# Reading the interface between a minibinder and an S24 family peptidase

Target, an S24 family peptidase from Neisseriaceae (possibly a single domain of it): MQDVPYMMQPMVAGYDDWAAEQNPQKIVPVRYHVNVFGSAGSGYELFEDAATEAMWFRASFFEYLETSPQKCFCTRVKGDSMHPTLIDRGTVLWQMANRYTAEGIYLFRQVNELRIKRLQMVNSHTIRIISDNADKGIYPTTLLNLSELQEHEFEIYGRYLWNCGIAR

Starting minibinder, 66 residues: DELLASVKVEGLTEKELDAKQAELERDHEAALKREGLDPGHYVLQIKVFHNFEEGKYTLTALVWRR

The predicted pose of the binder on its target:
Amino acid sequence: MQDVPYMMQPMVAGYDDWAAEQNPQKIVPVRYHVNVFGSAGSGYELFEDAATEAMWFRASFFEYLETSPQKCFCTRVKGDSMHPTLIDRGTVLWQMANRYTAEGIYLFRQVNELRIKRLQMVNSHTIRIISDNADKGIYPTTLLNLSELQEHEFEIYGRYLWNCGIAR
Amino acid sequence: DELLASVKVEGLTEKELDAKQAELERDHEAALKREGLDPGHYVLQIKVFHNFEEGKYTLTALVWRR
Repeated sequence: MQDVPYMMQPMVAGYDDWAAEQNPQKIVPVRYHVNVFGSAGSGYELFEDAATEAMWFRASFFEYLETSPQKCFCTRVKGDSMHPTLIDRGTVLWQMANRYTAEGIYLFRQVNELRIKRLQMVNSHTIRIISDNADKGIYPTTLLNLSELQEHEFEIYGRYLWNCGIAR
Repeated sequence: DELLASVKVEGLTEKELDAKQAELERDHEAALKREGLDPGHYVLQIKVFHNFEEGKYTLTALVWRR
């Protein structure tokens, strides 16, 4: 008579049982603007787009980021200009921002185009606009002279905090 | 999202801009608490324009409702 192991330990709870034990008070929602890059001839306001959803994070993540979820929002990444730093069809967590503060990746509108680029101040009135993609024939670095701007020609909406991408 | 309110303030120095932004953020939070409103449904957006000719800033504050 061959015995099965006399006592088998209970398996770790399956996903559904484990999920039911998780405390929903430990997560917080961040607004996700899902269609901001799909709007042709976009208006002047990022938030006029009514198609928002939630992306949920652990609440403690915002203690680590030293900010709050209501000061943040998410968008998708469209295109390869920031590859490999940001991955096409990925998600970026932005901190709301209304001006340049330090070198970093920003979400901004230039005239009527919503863009994600690295911004680098090179003097008191000039910002270098950098695509992280190494193919500079397709994604050249450009300069922006802030002193020549009219109101509404250049508007910053967010500064990059965190991202995720889908491997494929 | 629905735009509920808009205000524009011109001629600010950088220090005045920082103070005004902090004031607006505090006032927004206090108003939501006083009215018992869900902060997840109301968003304060503060837009800034730097007028280099004047060396001054213009602040535009927008309140959106989801």

In the starting model, the binder's first helix lies against target N98 and R99. Its second strand runs past target F47, N98 and E155 to the target's L149–E151 loop, and its third strand meets target F47 and E48.

All structures and binding changes here are computed rather than measured, and reflect how a structure prediction rates each variant's interface. Each round mutates the baseline, the best binder so far, and is compared with it. Residues belong to the binder unless marked as the target's.

## The first helix and second strand

Round 1. D18, in the first helix, forms a salt bridge with target R99, while F49, in the second strand, rests on target L149, Q150 and E151. What does D18Y/F49N do?

Result: Predicted affinity is far lower, and the variant cannot be placed reliably on the target. Losing either the charge pair or the aromatic packing could be responsible.

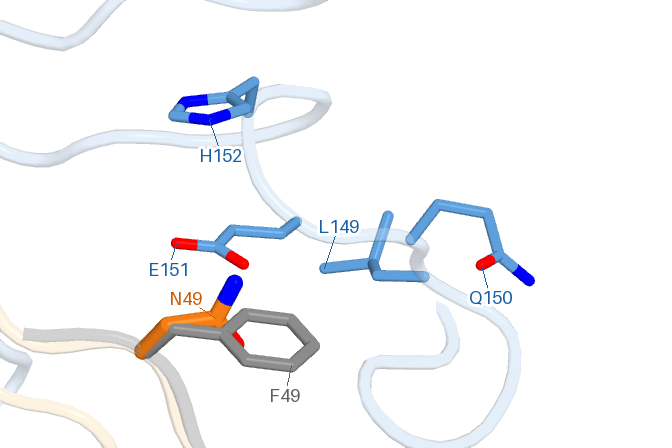
F49N laid onto the baseline's pose, with the old side chain gray, the new one orange, and target L149, Q150, E151 and H152 blue. These views use one predicted model apiece and draw its polar contacts as dashes; the discussion ignores those that don't recur across predictions.

Round 2. Q21, in the same helix, hydrogen-bonds to target N98. How does Q21M fare?

Result: It is predicted to destabilize the complex severely, leaving no dependable binding geometry. Methionine is similar in length to glutamine but lacks its amide, so hydrogen bonding probably matters here.

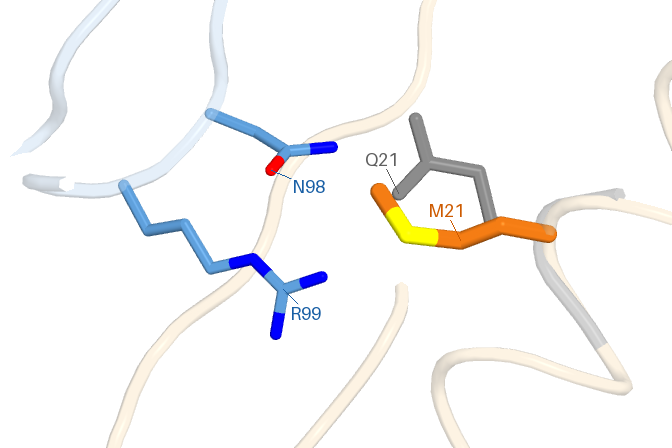
Q21M laid onto the baseline's pose, beside target N98 and R99.

Round 3. L44, in the second strand, has no consistent contact with the target. What follows from L44Y?

Result: Predicted affinity is about the same, so leucine stays. The tyrosine only grazes target M96, apparently too lightly to matter.

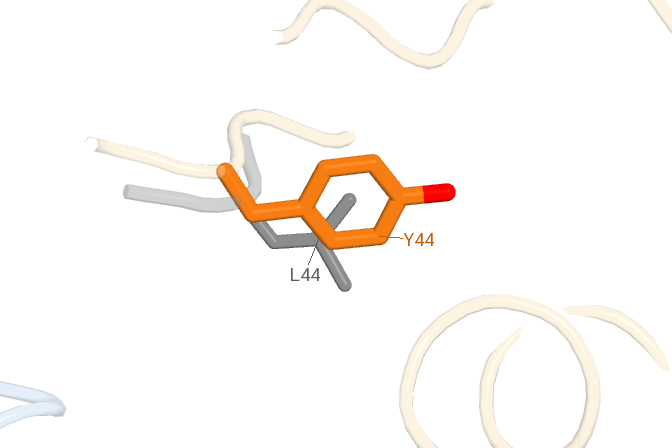
L44Y, with no target residue near enough to be drawn.

Round 4. D18 pairs with the positive charge of target R99. What happens with D18L?

Result: Predicted affinity is much lower, and no reliable pose emerges. Leucine is close to aspartate in size but uncharged, which suggests that the salt bridge is important. Its loss could also account for round 1.

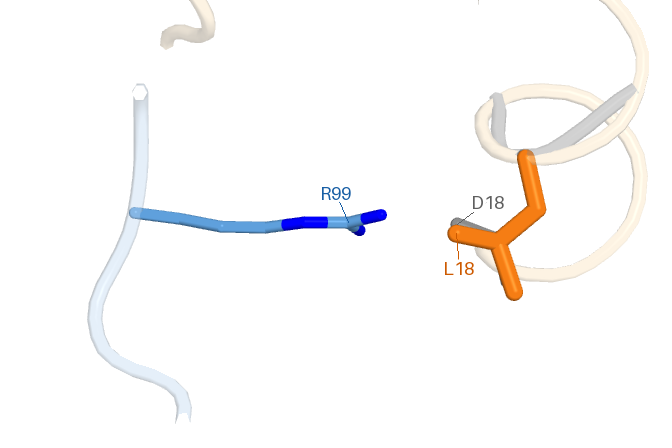
D18L laid onto the baseline's pose, next to target R99.

## The loop at position 40 and the C-terminus

Round 5. G40, in the loop before the second strand, just brushes target R31. What is the effect of G40L?

Result: The mutation is predicted to stabilize the complex greatly, and it enters the baseline. L40 lies against target P29, V30 and R31 and makes a backbone hydrogen bond to that arginine. Elsewhere, D1 gains a backbone-to-backbone bond with target E48, and R66 bonds to the backbone of target A51. The likely benefit is that a nonpolar side chain covers a stretch of target strand that glycine leaves bare.

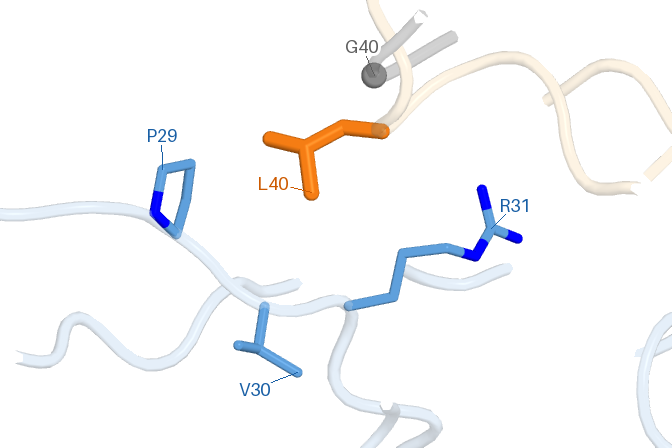
G40L with target P29, V30 and R31.

Round 6. L40 covers target P29, V30 and R31, and the C-terminal R66 bonds to the backbone of target A51. How does L40F/R66H compare?

Result: Predicted affinity is higher, and both mutations carry forward. F40 keeps leucine's contacts and also reaches target A54, while H66 bonds to the backbone of target F47. D1 loses its backbone bond to target E48, and V43 its contact with target F47. The ring at 40 may fill the patch more fully, and histidine may ease repulsion near target R31, but their contributions cannot be separated.

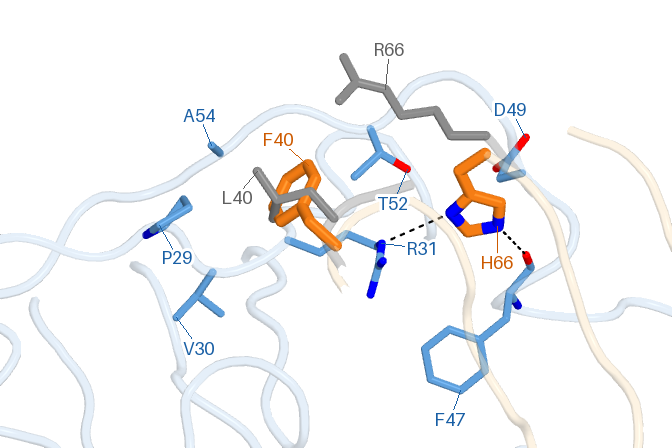
L40F/R66H among target P29, V30, R31, F47 and A54.

## The target's L149–E151 loop

Round 7. F49 sits against target L149, Q150 and E151. What does F49W change?

Result: There is no appreciable change in predicted affinity, and phenylalanine is retained. Tryptophan meets target Q150 and E151 but not L149, and P39 picks up target Q70. Either aromatic ring seems able to cover this loop.

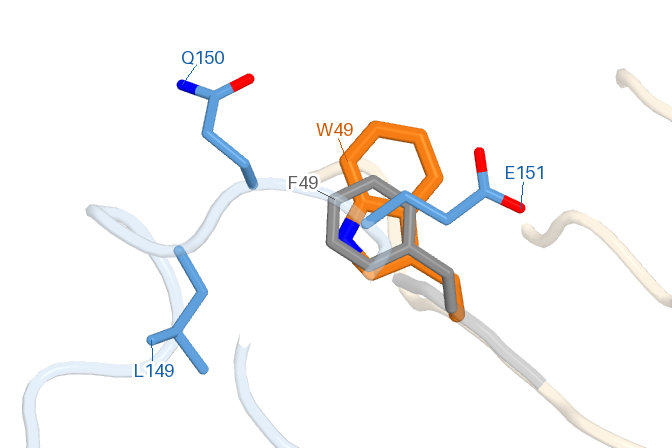
F49W beside target L149, Q150 and E151.

## Around target F47 and along the first helix

Round 8. The N-terminal D1 touches target E48 and A50. What comes of D1G?

Result: D1G is predicted to stabilize the complex and joins the baseline. G1 forms backbone-to-backbone hydrogen bonds with target F47, E48 and D49. P39, V43 and V48 also gain contacts with target Q70, M96 and R99, respectively. Removing a negative side chain beside acidic target residues plausibly lets the two backbones draw together.

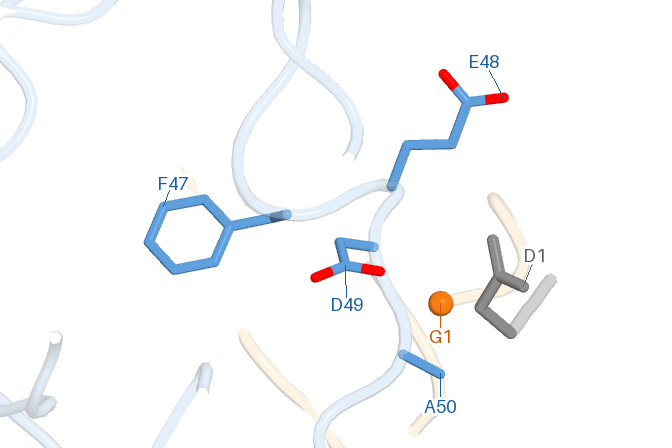
D1G with target F47, E48, D49 and A50.

Round 9. L17, in the first helix, leans on target R99. H66 touches target R31 and F47 and bonds to the latter's backbone. How does L17D/H66V fare?

Result: Predicted affinity holds roughly level, and neither mutation is kept. D17 finds no lasting contact, despite the positive target R99 nearby, and V66 rests on target F47 and T52. V43 gains target F47, while the bonds from G1 to target D49 and from Q21 to target R99 disappear. Neither replaced side chain appears essential, although opposing effects could cancel.

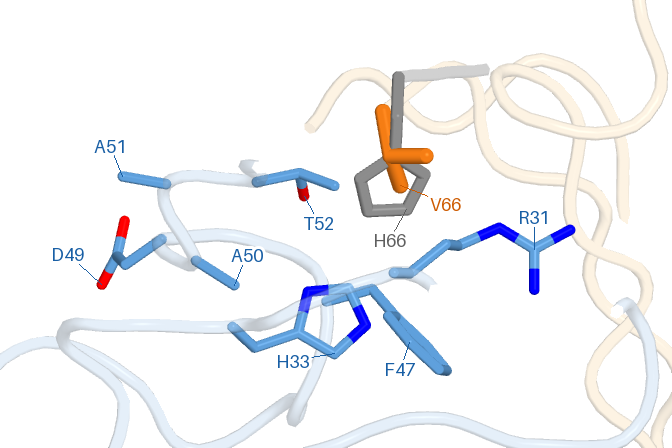
H66V near target R31, F47 and T52.

Round 10. W64, in the third strand, lies across target E45, F47 and E48. What does W64Y do?

Result: The complex is predicted to be about as stable as before, so the baseline stands. Tyrosine still covers target F47 and E48, which may be the main job of this ring. Q45 loses its bonds to target E45 and E155, and K47 its salt bridge to target E155, at no evident cost.

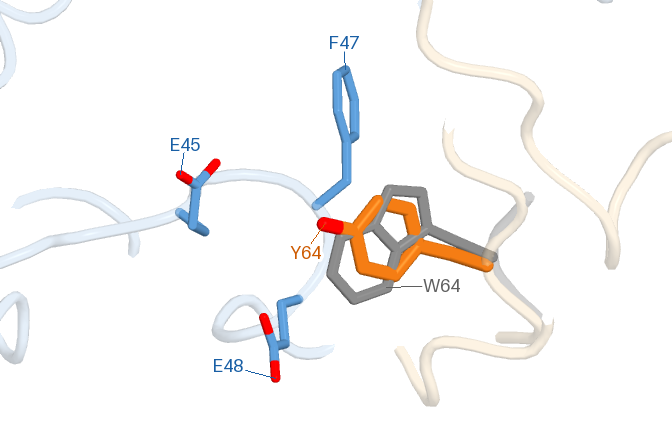
W64Y against target E45, F47 and E48.

Round 11. L17 contacts target R99. What happens with L17F?

Result: Predicted affinity is essentially unchanged, and leucine remains. Phenylalanine rests on the same arginine without adding a partner. Together with round 9, this suggests a tolerant position.

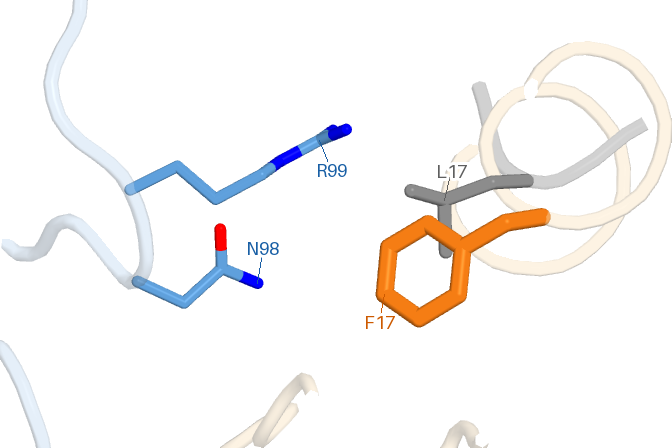
L17F beside target N98 and R99.

Round 12. G1 bonds to the backbone of target F47, E48 and D49, while H66 touches target R31 and bonds to target F47. How does G1S/H66V compare?

Result: The pair makes little difference to predicted affinity and is not adopted. S1 bonds to the backbone of target F47 and touches target E48, while V66 only skims target R31, F47 and T52. Serine is probably small enough to keep the N-terminus close to the target.

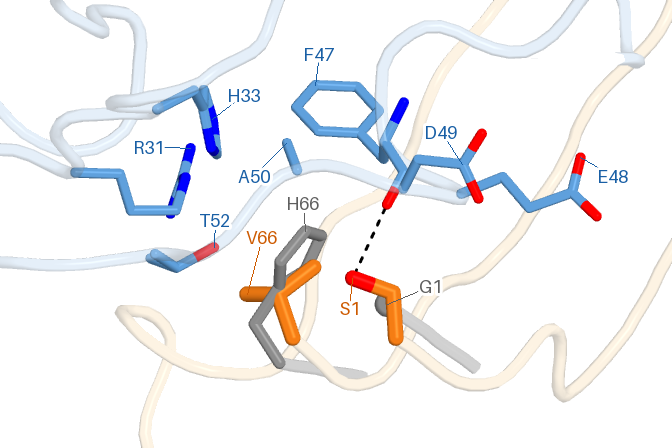
G1S/H66V with target R31, F47, E48, D49 and T52.

Round 13. E29, in the first helix, makes glancing contact with target K71, and W64 covers target E45, F47 and E48. What follows from E29Y/W64Y?

Result: Predicted affinity stays near that of the baseline, which is retained. Y29 meets target Q70, and Y64 lies on target F47 and E48. Since W64Y alone is neutral, the added contact at position 29 seems to contribute little.

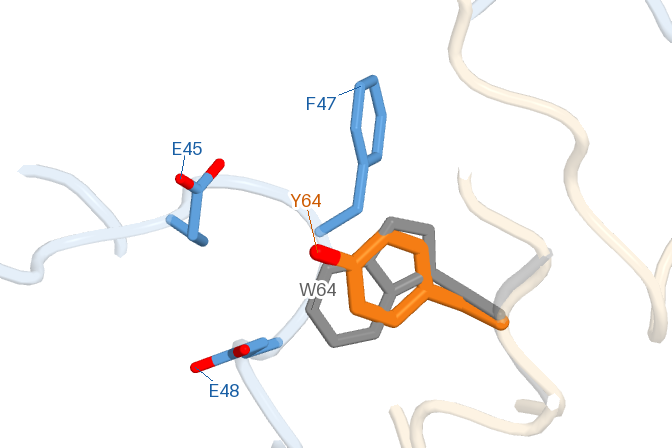
W64Y alongside target E45, F47 and E48.

## The second strand, its flanking loops and the N-terminus

Round 14. K47, in the second strand, forms salt bridges with target E45 and E155. F52, in the following loop, nestles against target H125, L146 and S147. What is the effect of K47L/F52N?

Result: Predicted affinity is lower. L47 contacts target Y44 and Y157 instead of the glutamates. N52 bonds to the backbone of target L146 and touches target S147, but no longer meets target H125. Q45 and H66 also lose hydrogen bonds. The cost may come from lost charge pairing, lost aromatic packing or both.

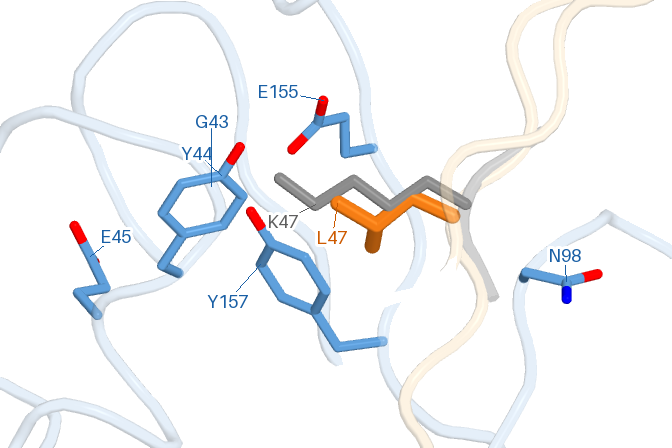
K47L among target Y44, E45, E155 and Y157.

Round 15. Q45 hydrogen-bonds to target E45 and E155 and touches target F47, while its strand neighbor I46 makes a backbone bond to target N98. What does Q45I/I46S do?

Result: Together they are predicted to destabilize the complex. I45 lies against target F47 and M96, and S46 bonds to target N98, but G1 and Q21 lose some hydrogen bonds. Q45's bonds vanish harmlessly in round 10, so their loss is an incomplete explanation. Serine may support the strand less well than isoleucine, though neither mutation is tested alone.

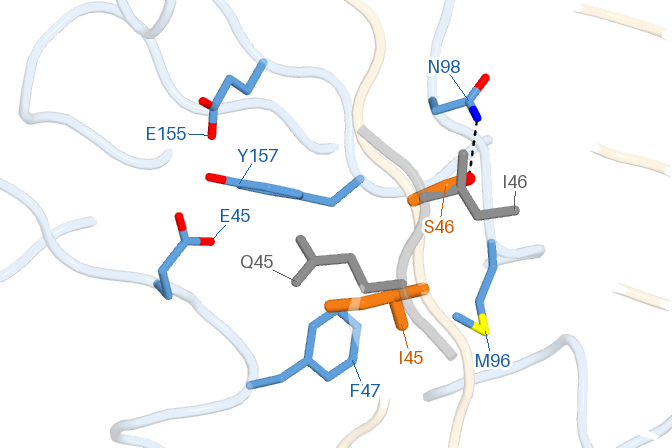
Q45I/I46S with target E45, F47, M96, N98 and E155.

Round 16. G1 pairs with the backbone of target F47, E48 and D49. How does G1Y fare?

Result: Tyrosine here gives a lower predicted affinity. Its ring meets target H33, F47 and T52, but the backbone pairing is gone, and H66 loses both its contact with target R31 and its bond to target F47. Because serine is tolerated in round 12, bulk is the likely problem.

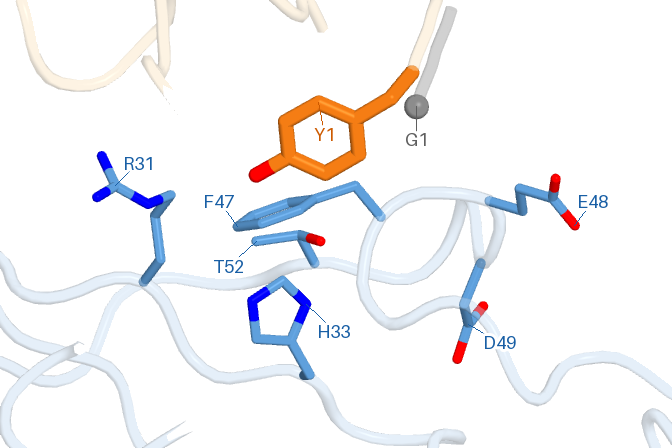
G1Y near target H33, F47, E48, D49 and T52.

Round 17. L17 rests on target R99, and F49 on target L149, Q150 and E151. What comes of L17F/F49D?

Result: Predicted affinity is far lower. F17 still meets target R99, but D49 touches only target E151, bringing two negative charges together. G1, Q21 and Q45 also lose hydrogen bonds. L17F alone is neutral, so F49D is the probable cause, through both lost packing and repulsion.

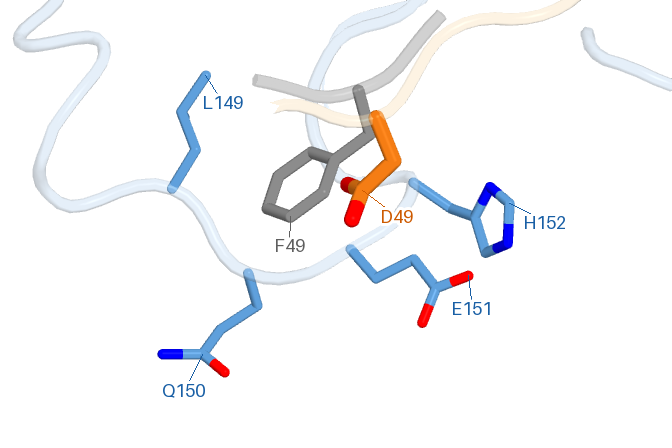
F49D beside target L149, Q150, E151 and H152.

Round 18. I46 makes a backbone bond to target N98, and F49 covers the target's L149–E151 loop. What happens with I46N/F49R?

Result: This pair is predicted to destabilize the complex. N46 keeps the backbone bond, while R49 touches only target E151 and forms no salt bridge. Target R99 pairs with E14 but loses its contacts with L17 and Q21. An opposite charge may be a poor substitute for a ring at 49, though the polar residue at 46 could also be responsible.

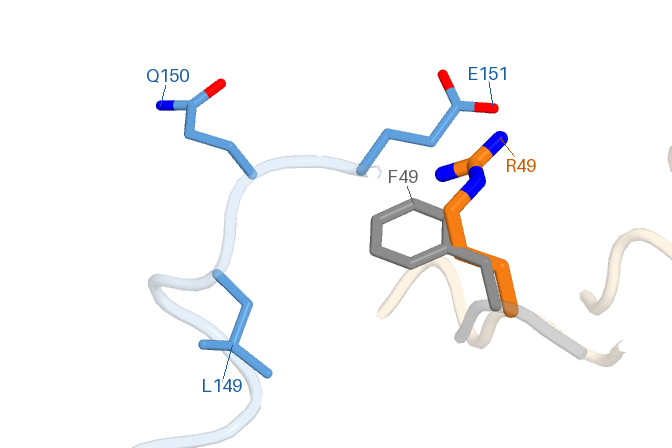
F49R with target L149, Q150 and E151.

Round 19. G1 bonds to the backbone of target F47, E48 and D49, and F40 covers target P29, V30, R31 and A54. How does G1P/F40D compare?

Result: The variant's predicted affinity is much lower. P1 touches target E48, D49 and A50 without the backbone bonds, and D40 hardly reaches target P29 and R31. P39 and V43 lose target Q70 and M96, respectively. Uncovering the patch at 40 would fit round 5, but proline's rigid backbone may share the blame.

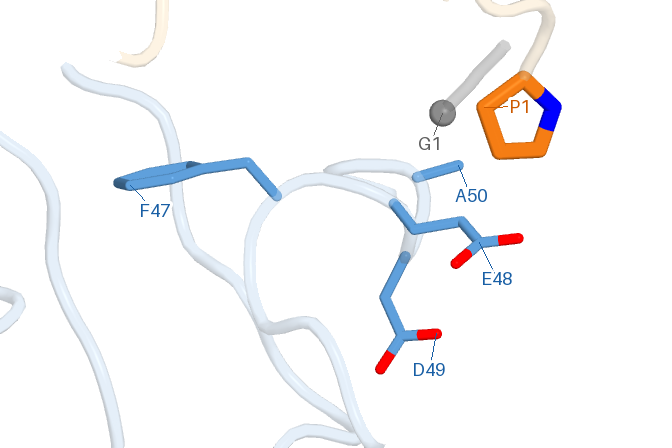
G1P beside target F47, E48, D49 and A50.

## The whole interface

The best design of the series is the baseline set in round 8. It carries D1G/G40F/R66H relative to the start, its interface is modelled with confidence, and its predicted affinity is far higher.

Final sequence: GELLASVKVEGLTEKELDAKQAELERDHEAALKREGLDPFHYVLQIKVFHNFEEGKYTLTALVWRH

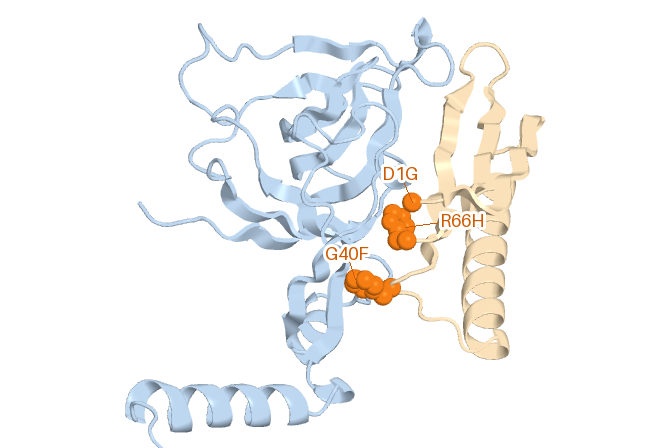
The final complex, with the target pale blue, the binder pale orange and the changes D1G/G40F/R66H as orange spheres.

## What this target wants from a binder

The predictions favor a large nonpolar side chain at binder position 40, leucine or phenylalanine, over target P29, V30 and R31. At position 1 they favor a small, uncharged residue that can approach the backbone of target F47–D49, with glycine serving well and serine tolerated.

They also favor keeping D18 and Q21 as polar partners for target R99 and N98, and an aromatic ring at 49 against the target's L149–E151 loop. Q45, I46, K47 and F52 are best retained too, although the evidence for them comes only from paired mutations. Position 64 accepts tryptophan or tyrosine over target F47 and E48, and positions 17, 29, 44 and 66 appear tolerant of the replacements tried.

The predictions argue against nonpolar replacements at 18 or 21, bulk at position 1, and trading the ring at 49 for a polar or charged group, especially an acid beside target E151. Proline at 1 combined with aspartate at 40 is also strongly disfavored.